# An antibody Fv against an HD domain-containing protein from Alphaproteobacteria

Target sequence: MAEHSLLVEKIFTNLNPNIDAKWQLMALLHDAPEYVIGDMISPVKAAIGTGYEALDLRLTEAIHRRFGLPAQTPSLIKKAIKAADVISAWLEAVQIAGFSQDEANKYFGKHEAALLKQFDIKLRPPKPVREDFITRAAILCARLN

Starting heavy and light chains, each numbered sequentially: VH: QVQLVQSGAEVKKPGSSVKVSCKASGGSISELLISWVRQAPGQGLEWMGWILNDIEMKNYAQKFQGRVIITADESSNTAYMELNSLKSEDTAVYYCAKGFPDNPNIIIDYLGSGLDIWGQGTMVTVSS VL: DIVLTQTPLSLPVSLGDQASISCRSSQSVVYILGDIYLHWYLQKPGQSPKLLIYKVSNRFSGVPDRFSGSGSGTDFTLKISRVEAEDLGVYFCSQTDYSGTPTFGAGTKLELK

Structures and effects on binding are computed from a model's assessment of the interface, not measured.

## Light Ser99 to Tyr

Swapping light Ser99 to Tyr in CDR-L3 is expected to leave affinity about the same. Both side chains only graze target Asn18, so the ring finds no new partner. The starting design remains the incumbent.

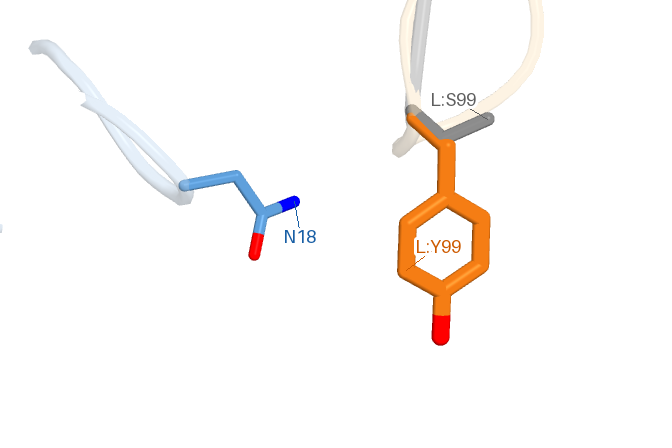
Light Ser99 to Tyr near target Asn18, with the old side chain gray, the new one orange and target residues blue. Only one of the repeated predictions is pictured each time, with dashes for its possible hydrogen bonds; the text goes by what most predictions agree on, which may be fewer bonds.

## Heavy Asp54 to Gln, heavy Glu56 to Gly, light Tyr98 to Asp

These swaps, heavy 54 and 56 in CDR-H2 and light 98 in CDR-L3, are together expected to enhance affinity. Like Asp, Gln54 lies against target Pro74 and Leu76 and hydrogen-bonds to the Leu76 backbone, but the longer amide bonds to target Ser75's side chain where Asp reached its backbone. Gly56 gives up a salt bridge to target Lys22, and Asp98 trades packing against target Pro17 for a glancing contact with Asn18. No single swap can be credited, and all three enter the incumbent.

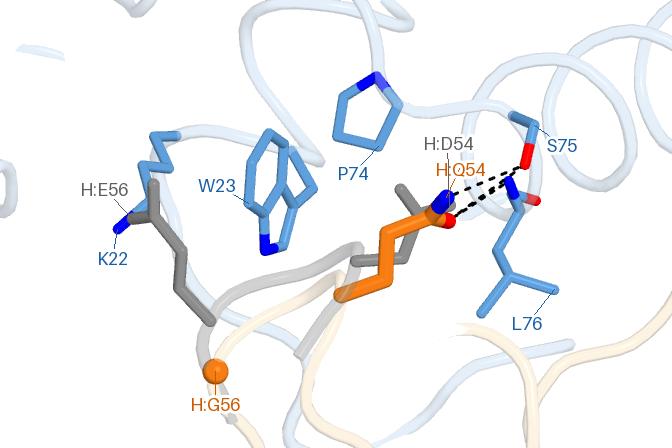
Heavy Asp54 to Gln and Glu56 to Gly, with target Lys22, Pro74, Ser75 and Leu76.

## Heavy Gln54 to Tyr, heavy Met57 to Gln, light Ser99 to Leu

A large drop in affinity is expected from this trio of CDR-H2 and CDR-L3 swaps. The mutant cannot be placed reliably and is dropped. Heavy Met57 and light Ser99 only brush target Asn18, so losing Gln54's hydrogen bonds is the likeliest cause, though it is not isolated.

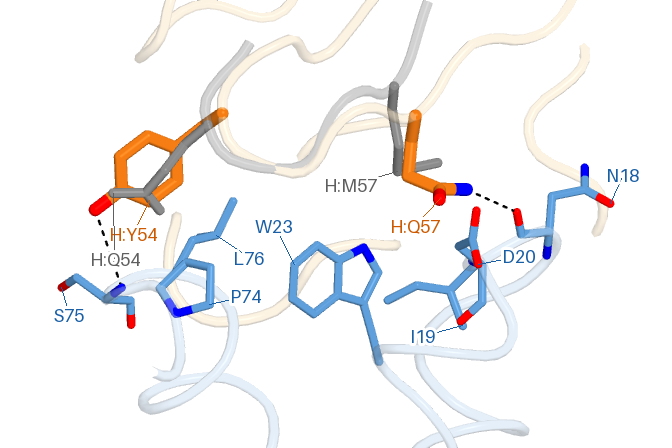
Heavy Gln54 to Tyr and Met57 to Gln, with target Asn18, Pro74, Ser75 and Leu76.

## Heavy Asn105 to His, heavy Ile107 to Val, light Tyr31 to Trp

Changing these CDR-H3 and CDR-L1 residues is expected to reduce affinity sharply. In the incumbent, Asn105 meets target Lys79, Ile107 touches target Asn16 and Leu76, and Tyr31 rests against target Pro17. Val shortens a hydrophobic side chain and Trp needs more room, but without a dependable pose the cause stays open. None is kept.

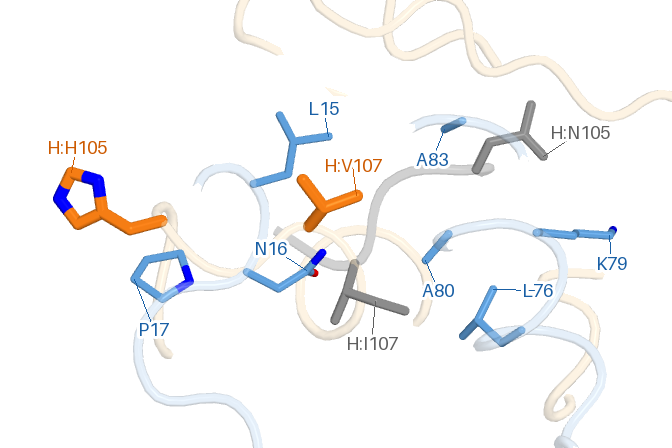
Heavy Ile107 to Val and Asn105 to His, with target Asn16, Leu76 and Lys79.

## Heavy Ile55 to Asp, heavy Asn105 to Asp, light Leu33 to Met

This mutant, spanning CDR-H2, CDR-H3 and CDR-L1, is expected to bind far more weakly. Its placement is uncertain, and the incumbent stays. Ile55 had nestled against target Trp23 and Ile77, Asn105 against Lys79, and Leu33 against Leu15 and Leu115. Burying a carboxylate at heavy 55 is plausibly costly, though the other swaps may contribute.

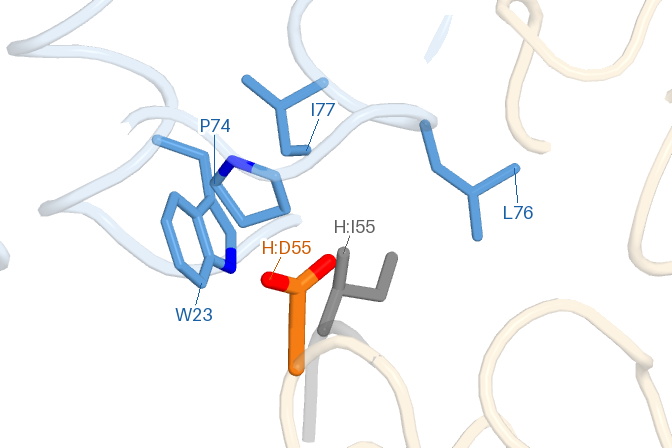
Heavy Ile55 to Asp, laid onto the earlier design's pose, with target Trp23 and Ile77.

## Heavy Leu52 to Ala, heavy Tyr110 to Phe, light Tyr31 to Trp

Affinity is expected to fall steeply with these swaps in CDR-H2, CDR-H3 and CDR-L1. Leu52 and Tyr110 both cover target Leu76 in the incumbent. Ala removes hydrophobic bulk, Phe removes a hydroxyl, and Trp enlarges the ring beside target Pro17. No trustworthy pose emerges to separate their effects, and all are discarded.

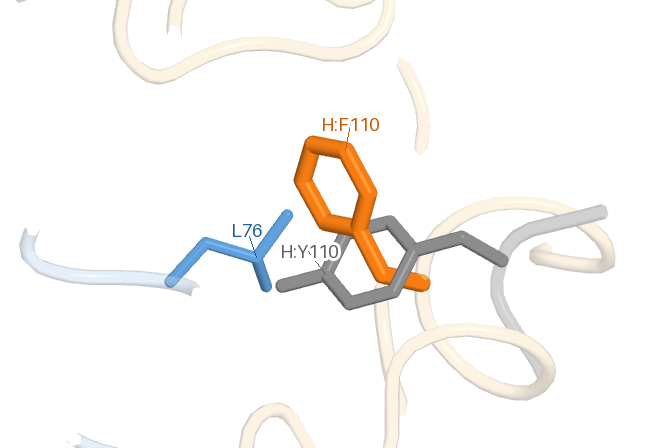
Heavy Tyr110 to Phe beside target Leu76.

## Heavy Leu52 to Glu

On its own, heavy Leu52 to Glu in CDR-H2 is expected to reduce affinity greatly. The model no longer settles on a binding mode. Target Leu76 probably needs a sizeable nonpolar partner here, which neither Glu nor the earlier Ala supplies. Leu52 stays.

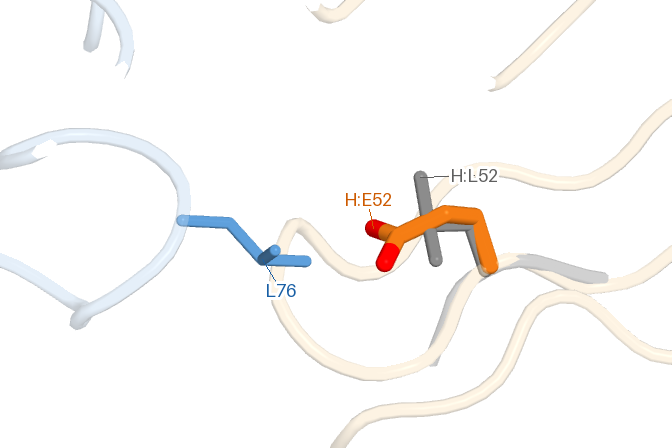
Heavy Leu52 to Glu, laid onto the earlier design's pose, beside target Leu76.

## Heavy Ile107 to Glu, heavy Ile108 to Leu, light Asp98 to Glu

Little change in affinity is expected from these CDR-H3 and CDR-L3 swaps. Glu107 keeps Ile's backbone hydrogen bond to target Asn16, but leaves Leu76 for Pro17 and Asn18, bonding to the Asn18 backbone. Heavy 108 and light 98 remain marginal, and heavy Asn105 loses target Lys79. Gains and losses may cancel, and the incumbent holds.

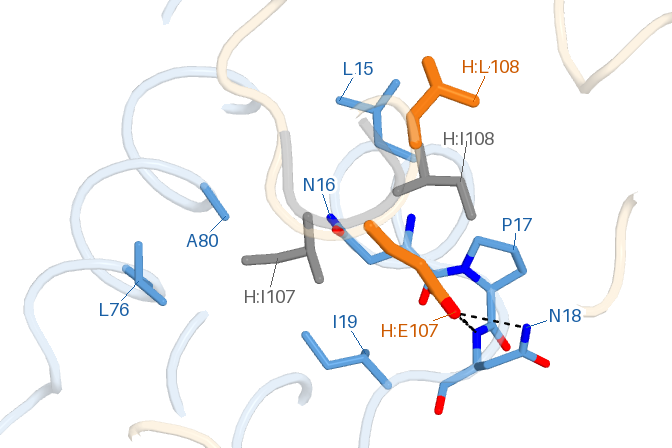
Heavy Ile107 to Glu and Ile108 to Leu, with target Asn16, Pro17, Asn18 and Leu76.

## Heavy Ile107 to Arg

Heavy Ile107 to Arg in CDR-H3 is expected to cost a great deal of affinity. No credible pose results, so Ile stays. Arg may be too long for the space by target Asn16 and Leu76, or carry an unsuitable charge. Charge as such is not excluded, since the Glu mutant held level.

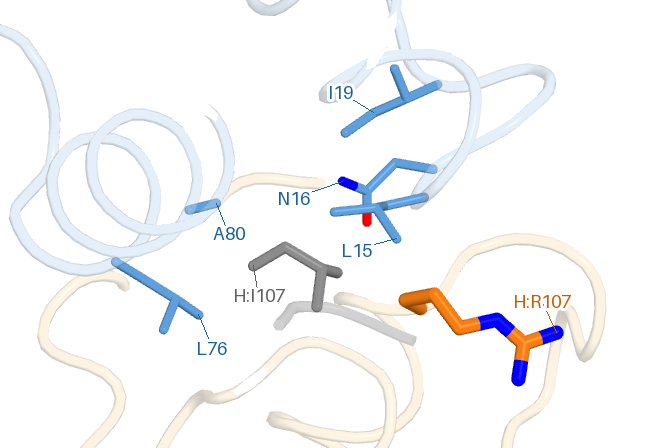
Heavy Ile107 to Arg, with target Asn16 and Leu76.

## Heavy Asn105 to Tyr

Heavy Asn105 to Tyr in CDR-H3 is expected to enhance affinity. Both residues contact Lys79 on a target helix, but the ring offers lysine's hydrocarbon stem a broader surface. That may explain the gain, as the His and Asp tried in combinations are also smaller than Tyr. This mutant becomes the incumbent.

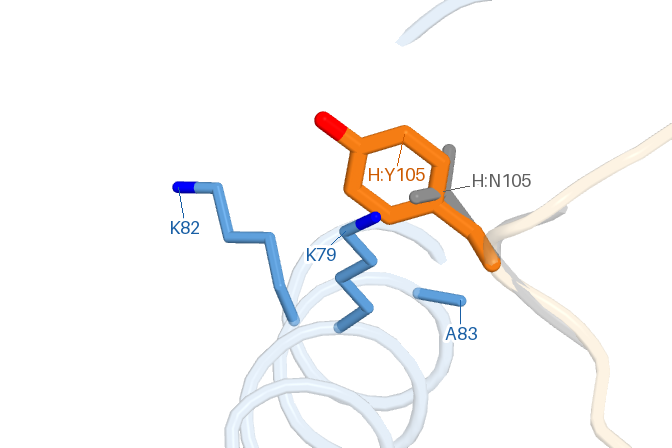
Heavy Asn105 to Tyr, with target Lys79, Lys82 and Ala83.

## Heavy Ile106 to Leu

Higher affinity is expected when heavy Ile106 in CDR-H3 becomes Leu. Faint contacts with target Leu15 and Asn16 give way to a faint one with Ala83, and heavy Ile107 loses its backbone hydrogen bond to Asn16. The contacts do not explain the gain. Leu106 joins the incumbent.

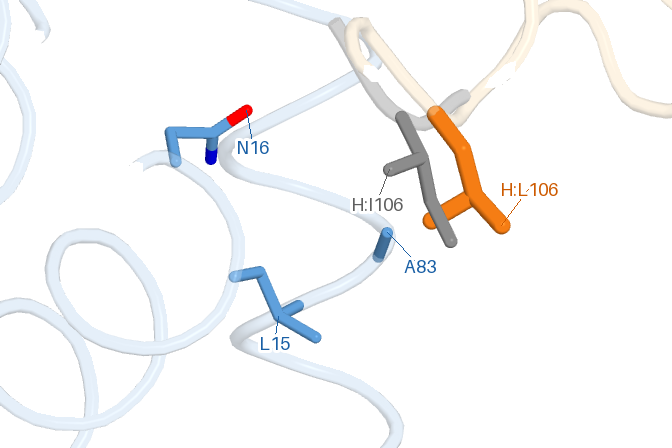
Heavy Ile106 to Leu, with target Leu15, Asn16 and Ala83.

## Heavy Ile107 to Thr

Swapping heavy Ile107 to Thr in CDR-H3 is expected to reduce affinity markedly. Thr hydrogen-bonds to target Asn16 through backbone and side chain, but loses Ile's contact with Ala80, and the pose moves. Heavy Gln54 and Leu106 gain contacts, while heavy Ile55 leaves target Leu76, heavy Tyr105 leaves Lys82 and light Leu33 leaves Leu15. The new bonds apparently cannot offset this rearrangement, and Ile stays.

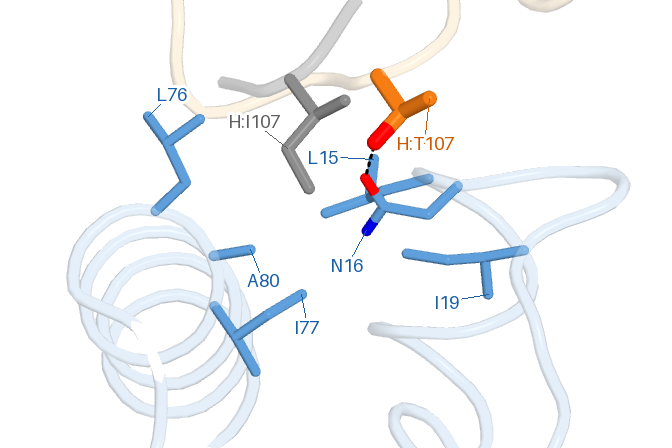
Heavy Ile107 to Thr, with target Asn16, Leu76 and Ala80.

## Heavy Leu106 to Pro

With heavy Leu106 to Pro in CDR-H3, much lower affinity is expected. Pro sits against target Lys79 and Ala80, where Leu only skimmed Ala83. However, heavy Tyr105 moves from Lys79 toward target Leu15, heavy Ile55 loses Leu76, and heavy Gln54 loses a bond to the Ser75 backbone. Proline's rigid backbone may distort the loop, and the swap is dropped.

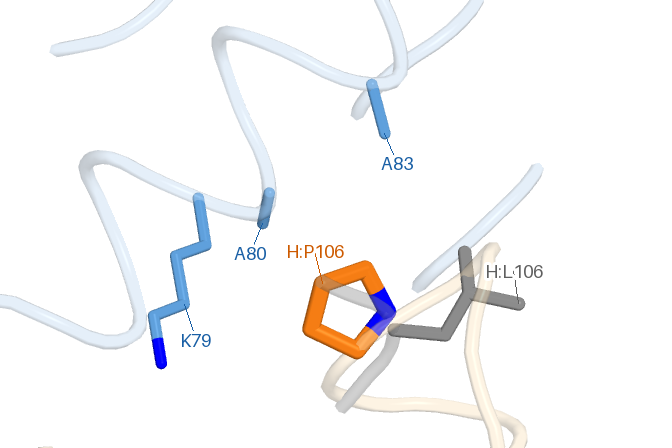
Heavy Leu106 to Pro, with target Lys79, Ala80 and Ala83.

## Light Ile32 to Thr

Light Ile32 to Thr in CDR-L1 is expected to make little difference to affinity. Ile only grazes target Glu112 and Gln118, and Thr makes no lasting contact, so little seems at stake. The incumbent stands.

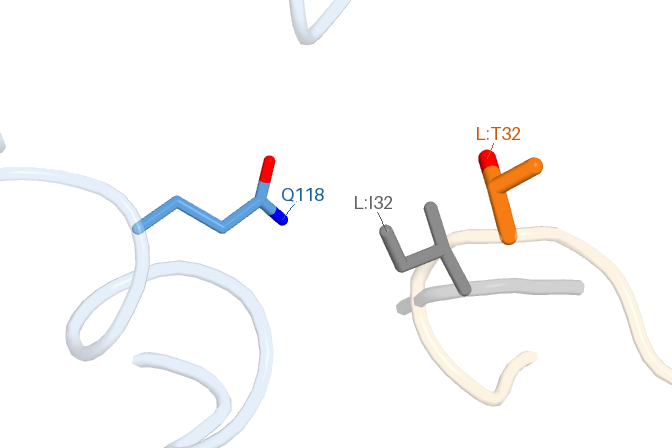
Light Ile32 to Thr near target Gln118.

## Light Ile32 to Leu

Expected affinity also stays level when light Ile32 in CDR-L1 becomes Leu. The new side chain brushes target Asn14 and Gln118, again suggesting a peripheral position. Ile is retained.

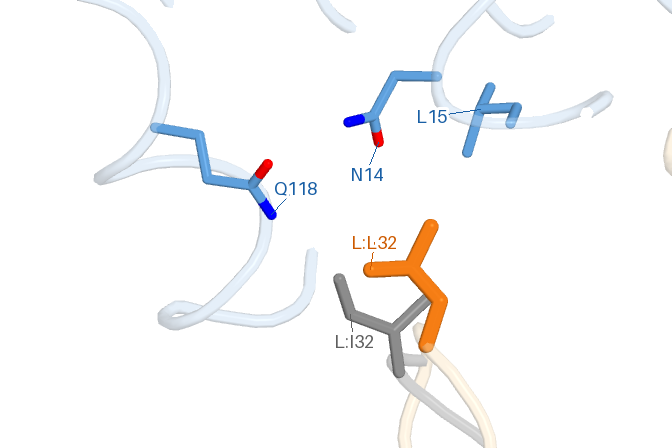
Light Ile32 to Leu, with target Asn14 and Gln118.

## The final design

The best design carries heavy Gln54, Gly56, Tyr105 and Leu106, with light Asp98. It is expected to bind far better than the start, though its modelled interface is only moderately certain.

Final sequence: VH: QVQLVQSGAEVKKPGSSVKVSCKASGGSISELLISWVRQAPGQGLEWMGWILNQIGMKNYAQKFQGRVIITADESSNTAYMELNSLKSEDTAVYYCAKGFPDNPYLIIDYLGSGLDIWGQGTMVTVSS VL: DIVLTQTPLSLPVSLGDQASISCRSSQSVVYILGDIYLHWYLQKPGQSPKLLIYKVSNRFSGVPDRFSGSGSGTDFTLKISRVEAEDLGVYFCSQTDDSGTPTFGAGTKLELK

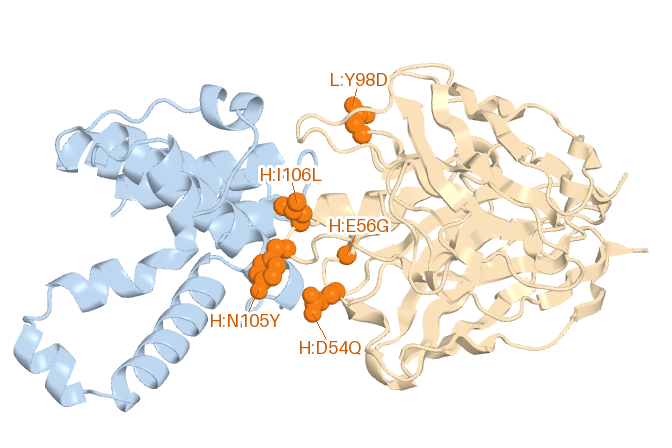
The final complex, with the target pale blue, the binder pale orange and side chains that differ from the start as orange spheres.

## What this target wants

The predictions favor hydrophobic cover for target Leu76, supplied by heavy Leu52, Ile55 and Tyr110, with Ile55 also reaching Trp23 and Ile77. They favor heavy Gln54 hydrogen-bonding to target Ser75 and Leu76, although it arrived with other swaps. In CDR-H3, they favor Tyr105 against target Lys79 and Lys82, Leu at 106, and Ile107 against target Asn16 and Ala80. Light Leu33 adds nonpolar contact with target Leu15 and Leu115, while light 32 tolerates change without predicted benefit.

The predictions argue against Glu at heavy 52, Pro at heavy 106, and Arg or Thr at heavy 107. Asp at heavy 55 and Trp at light 31 are suspect, but appear only in combinations. Extra local contacts bring no predicted gain when they pull neighboring residues off the target's helices.